The target was a DUF2188 domain-containing protein from Verrucomicrobiota.

Target sequence: MTTLIEIRPHRGGWQCYEGKGVAPYFIEADAKGSAIDYATNRMKGRTGEIRVYDAAGAIERTIAFDGCR

Starting nanobody, numbered sequentially along the chain: QVQLQESGGGLVQAGGSLRLSCAASGRTSSILKMGWFRQAPGKEREFVAAIRWYSGSTKYVDSVKGRFTISRDNSKNTVYLEMNSLKPEDTAVYYCGAQVDFTPFNSRPENYDYWGQGTQVTVSS

In silico complex, binder last:
């Protein structure tokens, strides 16, 4: 099973989504970094990817995880 | 477990430059943040710079802003500290640290889980 976490800009902050569910929203200083750290920590021991989107809705970055490590 | 190994320290004249490296090995996929600290004789270990491993966001102590640059190469599991315009007051043992837990992105040494053994930087006047 693979886990997908999406991180999108939203109303001055950064919103995480996991599968069909809504995950935490970050609005503090460096909200994008906090969202990526949250998603990365959640991916420990899992297989999947994190997709980070830009303001235009395009994928800016994908971070892949191999749960075997 | 994560192992950290610093290199690149040495003796340099004031105004000079050095580049420190910190290579990480072991369970490097668990690293969330890396940082540089320094300790001069008779002083507490002091925050210098930190970087979020995946996002690349950086943080610096005010005294090094504009002179030092922290960077990373995730393909080599290595963090760098490029030190320019060095001053005698930059003289210290420089330590690399790594955070593997989701904690606030701050300058507190107690939030770093693994440490290297340090590398000496000496800046002569």
């Amino acid at each position: 099973m693979t886990t997908l976490i999406e991180i999108r800009p939203h109303r001055g902050g950064w919103q995480c989504y996991e599968g069909k569910g809504v995950a935490p929203y970050f609005i503090e200083a460096d909200a994008k970094g906090s969202a990526i750290d949250y998603a990365t920590n959640r991916m420990k021991g899992r297989t999947g990817e994190i997709r980070v989107y830009d303001a235009a809705g395009a994928i800016e970055r994908t971070i892949a995880f191999d749960g075997c490590r | 477990q994560v192992q950290l190994q610093e290199s690149g320290g040495g003796l340099v004249q004031a105004g000079g430059s050095l580049r420190l490296s910190c290579a990480a090995s072991g369970r490097t996929s668990s690293i969330l943040k890396m940082g540089w600290f320094r300790q001069a004789p008779g002083k507490e270990r002091e925050f210098v710079a930190a970087i979020r491993w995946y996002s690349g966001s950086t943080k610096y102590v005010d005294s090094v802003k504009g002179r030092f640059t922290i960077s990373r190469d995730n393909s080599k599991n290595t963090v760098y500290l490029e030190m320019n315009s060095l001053k005698p007051e930059d003289t210290a043992v420089y330590y690399c640290g790594a955070q593997v837990d989701f904690t606030p992105f701050n300058s507190r040494p107690e939030n770093y889980d693994y440490w290297g053994q340090g590398t000496q930087v000496t800046v002569s006047s």

All the structures and effects described here were computed, not measured, with each predicted complex assessed at its binding interface.

We begin with S30D+N106F, in the binder's CDR1 and CDR3. The starting nanobody could not be placed reliably on the target, so neither old residue had a known partner. Predicted affinity improved over the start, and this variant became the template, the design to build on and compare against. The binder's D30 now lay against target K44, while F106 grazed the target's own D30. An acid beside a lysine is a plausible help, though the two mutations could not be credited separately.

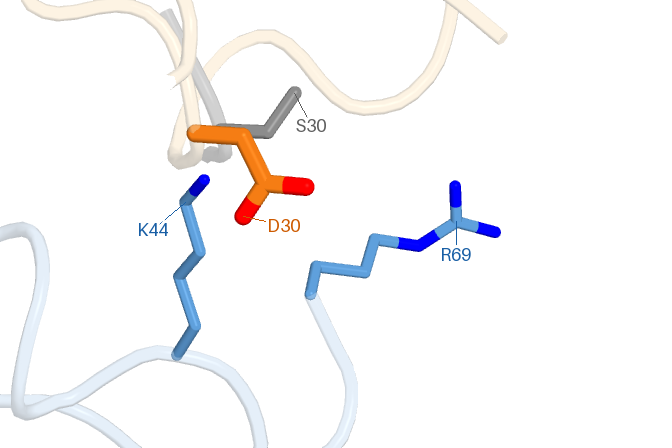
S30D beside target K44 and R69, with the old side chain in gray, the new one in orange and target residues in blue. Throughout, dashed lines are the polar contacts of just the one model drawn; the text goes by what most predictions agree on, which may be fewer bonds.

Next came S29Y+Y54I. Binder S29 had brushed target T40 and R69, while Y54, in CDR2, had rested on T40 and I63 and made a backbone hydrogen bond to R61. As a result of the pair, predicted affinity increased, and both mutations joined the template. Y29 leaned on R69, and I54 settled against I36, keeping the backbone bond. Binder D30 gained a backbone hydrogen bond to K44, although L32 left target D37 and D101 lost its salt bridge to K44. The gain may have come from a ring against arginine, a snug pairing of isoleucines, or both.

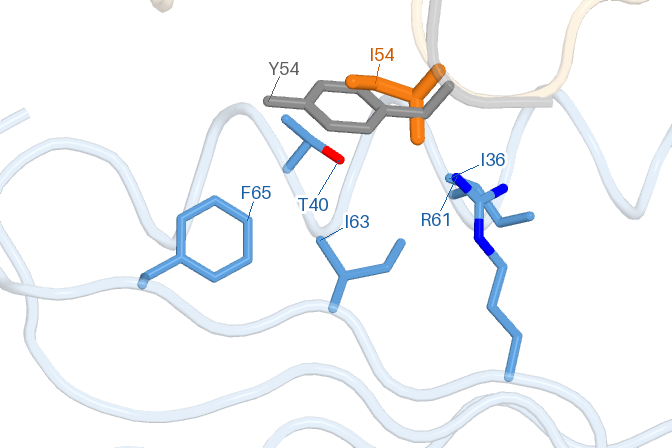
Y54I among target I36, T40, R61, I63 and F65.

Y29F+V100T changed the binder tyrosine lying on target R69 and a CDR3 valine whose backbone hydrogen-bonded to K44. In this variant, modelled binding was about as strong as in the template, which stayed in place. Both contacts survived. The tyrosine hydroxyl was apparently dispensable, and threonine, shaped much like valine, could offer the same backbone bond.

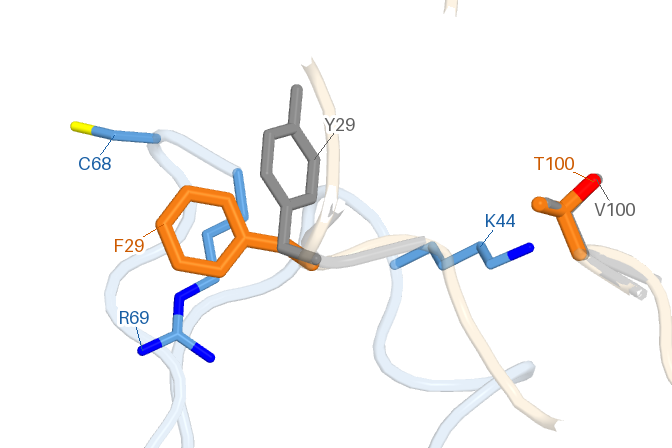
Y29F+V100T near target K44, C68 and R69.

W53L replaced a CDR2 tryptophan that had no consistent contact with the target. The prediction was an improvement, and L53 was carried forward. The leucine found no partner either, but binder F106 now sat more fully against target D30. Removing a bulky ring may have let the loops settle differently, an indirect effect at most.

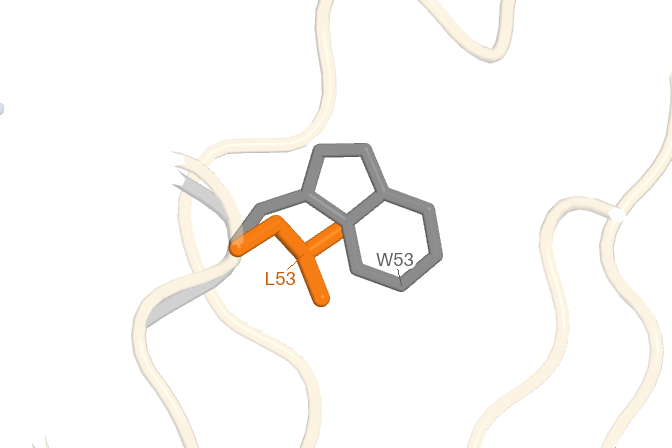
W53L, with no target residue near enough to draw.

Then came Y29L+R52G. Binder Y29 had rested on R69. R52, in CDR2, had formed salt bridges with target D30 and D37, hydrogen-bonded to S34, and lain along G33, S34 and D37. With these mutations, computed affinity fell sharply, and the template was kept. L29 still reached R69, but G52 only skimmed D37. The interface rearranged: binder K59 paired with target D30, S55 bonded to D37, and I54 moved from I36 to I63, while binder D30 and F102 lost their packing against K44 and S34, respectively. Removing arginine from between two acids was the likeliest cause, though it was not isolated here.

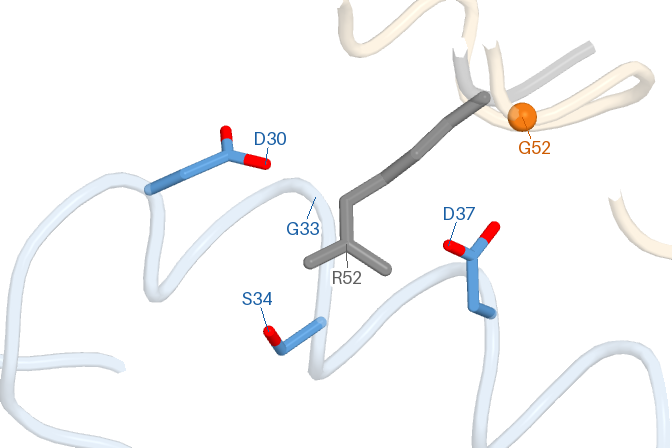
R52G facing target D30, G33, S34 and D37.

D101N neutralized a CDR3 aspartate that by now had no lasting partner on the target. The variant was predicted to bind about as well as the template and was not adopted. N101 lightly touched target N41, and F106 slipped from target D30. Neither the charge at 101 nor that F106 contact seemed to matter much.

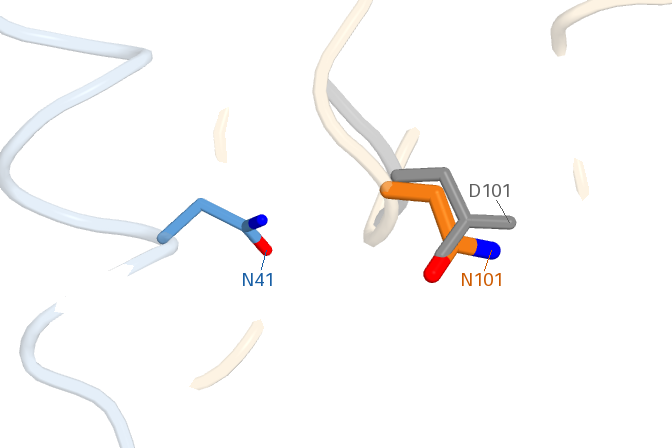
D101N next to target N41.

In I54L+V100Y, both old binder residues had made backbone hydrogen bonds, I54 to target R61 and V100 to K44, and I54 had also nestled against I36 and T40. The predicted result was a steep decline from the template. No dependable complex emerged, so there were no new contacts to inspect. Both mutations removed a side chain that branches close to the backbone, which may have helped position those bonds, but either could have been responsible.

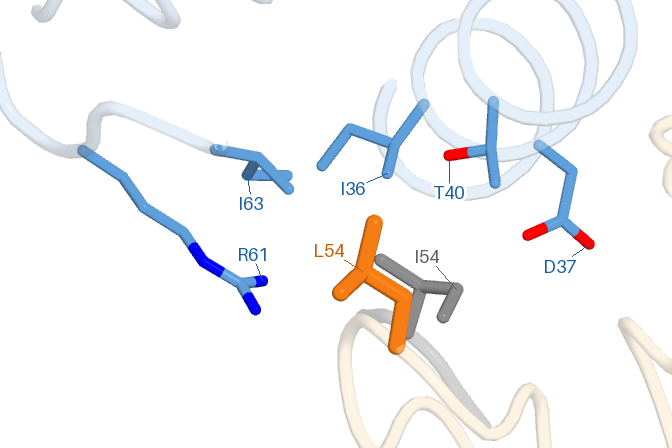
I54L laid onto the template's pose, near target I36, D37, T40, R61 and I63.

L32I+F106W altered a CDR1 leucine seated on target T40 and N41, and the phenylalanine lying on target D30. As a result, expected affinity dropped a long way, and the template stood. I32 made only glancing contact with D37, T40 and K44, W106 scarcely reached target D30, and binder D30 lost its packing against K44. Both replacements were hydrophobic like the originals, so shape was the probable problem, at one site or both.

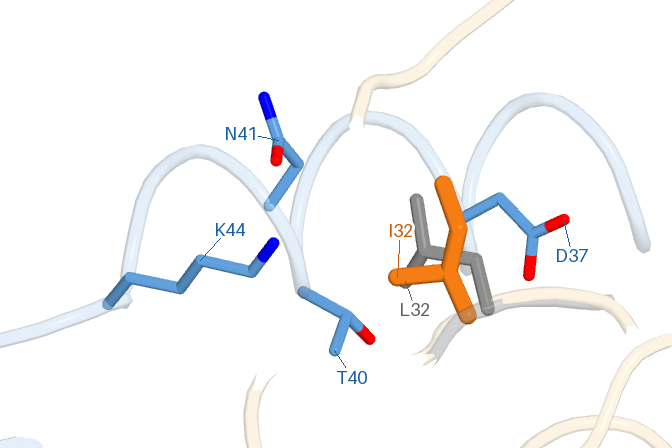
L32I against target D37, T40, N41 and K44.

D30Q+V100W changed two binder residues whose backbones hydrogen-bonded to target K44, with D30 also lying against it. In this variant, modelled binding was far weaker than in the template, and the nanobody's placement became uncertain. Losing the negative charge near the lysine could have hurt, as could the bulk of tryptophan. A large aromatic at 100 had now twice accompanied a collapse, though never on its own.

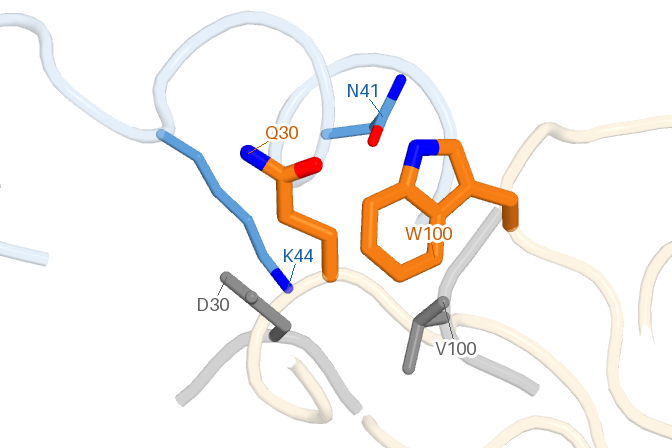
D30Q+V100W near target N41 and K44.

S57Y+F102H followed. Binder S57, in CDR2, had hydrogen-bonded to target D30, and F102, in CDR3, had spread across F26, S34, D37, Y38 and N41. The prediction showed a large decline, so neither mutation was kept. Y57 rested on target D30 without the hydrogen bond, and H102 held S34, D37 and Y38 but lost F26 and N41. Binder L32 gained packing against D37 while R52 lost it, and S55 left I36. The smaller, more polar histidine probably filled this partly aromatic site less well, though the missing serine bond may also have counted.

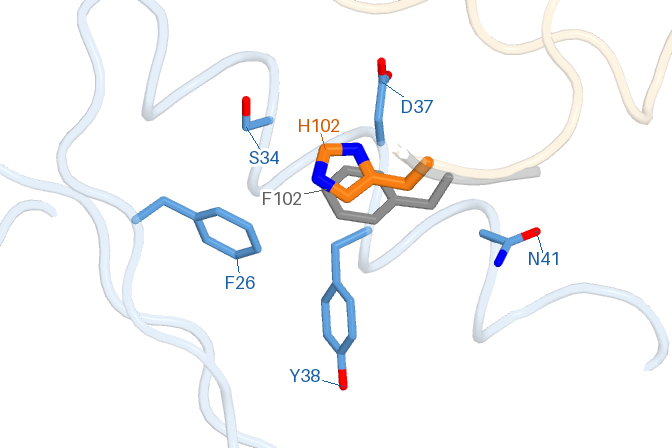
F102H among target F26, S34, D37, Y38 and N41.

P104A removed a CDR3 proline that only just reached target S34. With it gone, predicted affinity decreased, and the template was unchanged. A104 had no steady partner, and binder S55 and F106 came away from target I36 and D30, respectively. Proline restricts the backbone, so its value probably lay in holding the loop's shape.

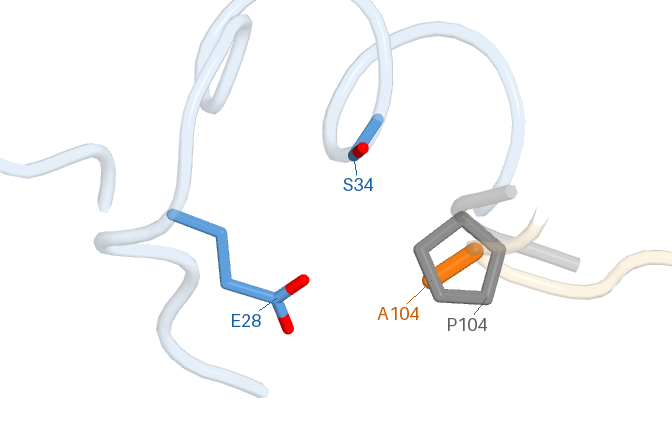
P104A near target E28 and S34.

V100E put an acid where the binder's valine had bonded through its backbone to target K44. This variant was predicted to bind more weakly than the template and was set aside. The backbone bond remained, but no salt bridge formed; meanwhile L32 picked up D37 and S55 lost I36. A nearby lysine did not guarantee that an acid would help. Taken with the threonine, tyrosine and tryptophan variants, this suggested that position 100 suited a compact, branched side chain.

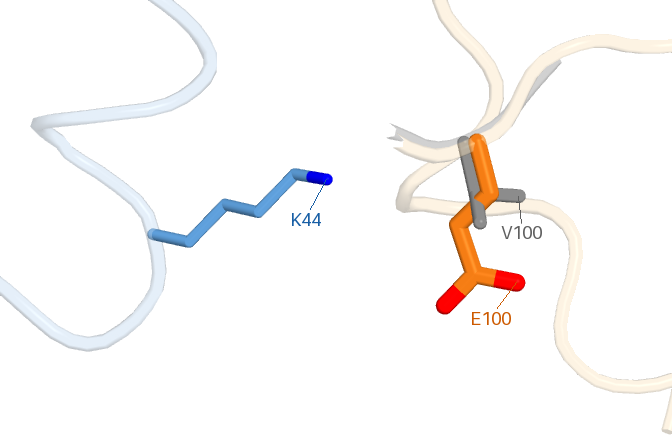
V100E beside target K44.

Y29E+R52N replaced the binder's ring on target R69 and its arginine bridging target D30 and D37. The computed outcome was a severe decline from the template, with no trustworthy binding position. Glutamate might in principle have paired with R69, but asparagine was presumably too short, and lacked the charge, to stand in for arginine. Their separate effects remained unknown.

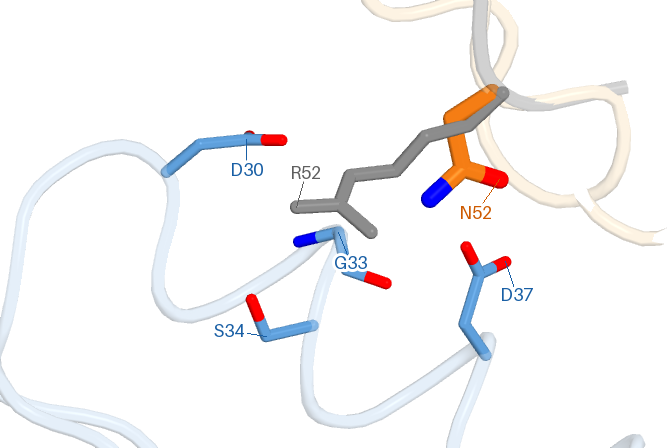
R52N laid onto the template's pose, facing target D30, G33, S34 and D37.

R52P changed that same binder arginine alone, with its salt bridges and its hydrogen bond to target S34. As a result, predicted affinity plunged, the model no longer settled on a complex, and the template was retained. Here the loss could be assigned to position 52, although proline may have distorted the backbone as well as removing the charge.

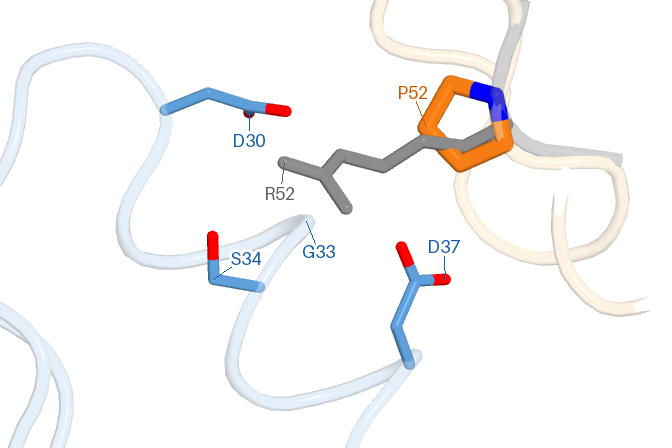
R52P near target D30, G33, S34 and D37.

Y29D+R52L again changed the binder residues facing target R69 and the D30 and D37 pair. In this variant, expected binding was much weaker than in the template, with no reliable arrangement of the two proteins. Leucine offered hydrophobic bulk but nothing to complement the acids. The aspartate's share was unclear, but every replacement of R52 had fared badly, pointing to a need for its reach and positive charge.

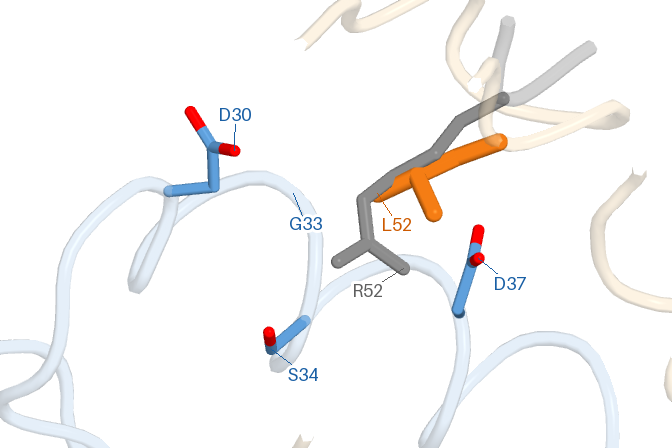
R52L near target D30, G33, S34 and D37.

Q99N shortened a CDR3 glutamine that had no persistent contact with the target. Predicted affinity improved over the template, and the mutation was adopted. N99 had no steady partner either, and binder D30 even lost its packing against K44, while keeping the backbone bond. The contacts did not explain this gain.

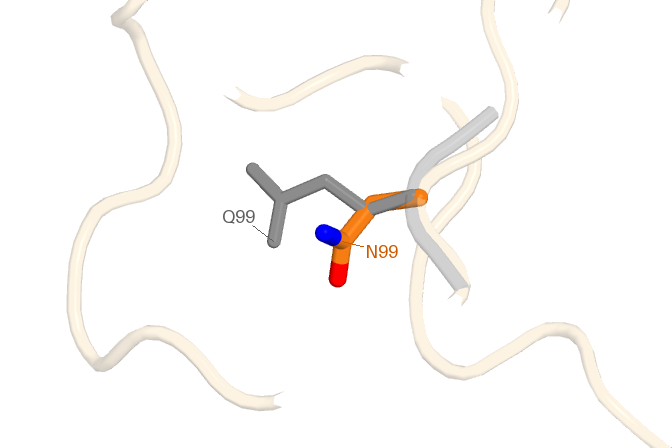
Q99N, with no target residue close enough to show.

That variant was the best overall, carrying S29Y+S30D+W53L+Y54I+Q99N+N106F. It had a confidently modelled interface and was predicted to bind far better than the start.

Final sequence: QVQLQESGGGLVQAGGSLRLSCAASGRTYDILKMGWFRQAPGKEREFVAAIRLISGSTKYVDSVKGRFTISRDNSKNTVYLEMNSLKPEDTAVYYCGANVDFTPFFSRPENYDYWGQGTQVTVSS

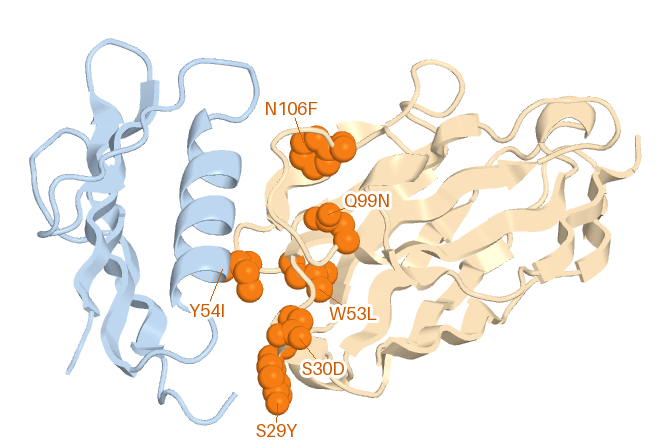
The final complex, with the target in pale blue, the binder in pale orange and the side chains that differ from the start as orange spheres.

So what did this target want? The predictions favored a binder covering its helix from G33 to N41, along with neighboring residues. The clearest requirement was arginine at binder position 52, bridging target D30 and D37. Around it, on evidence from paired mutations, they favored phenylalanine at 102 against F26 and Y38, leucine at 32 on T40 and N41, isoleucine at 54 against I36 and T40, and serine at 57 bonding to target D30. Backbone hydrogen bonds tied binder 54 to R61, and binder 30 and 100 to K44, with aspartate preferred at 30 and valine or threonine at 100. Either tyrosine or phenylalanine at 29 suited R69, while F106 on target D30 seemed a lesser contact.

Away from the main contacts, the predictions favored leucine at 53, asparagine at 99 and proline at 104. They argued against replacing R52, removing that proline or putting glutamate at 100 and, less certainly, against large aromatics at 100 or histidine at 102. Even swaps between leucine and isoleucine at 32 and 54 called for caution.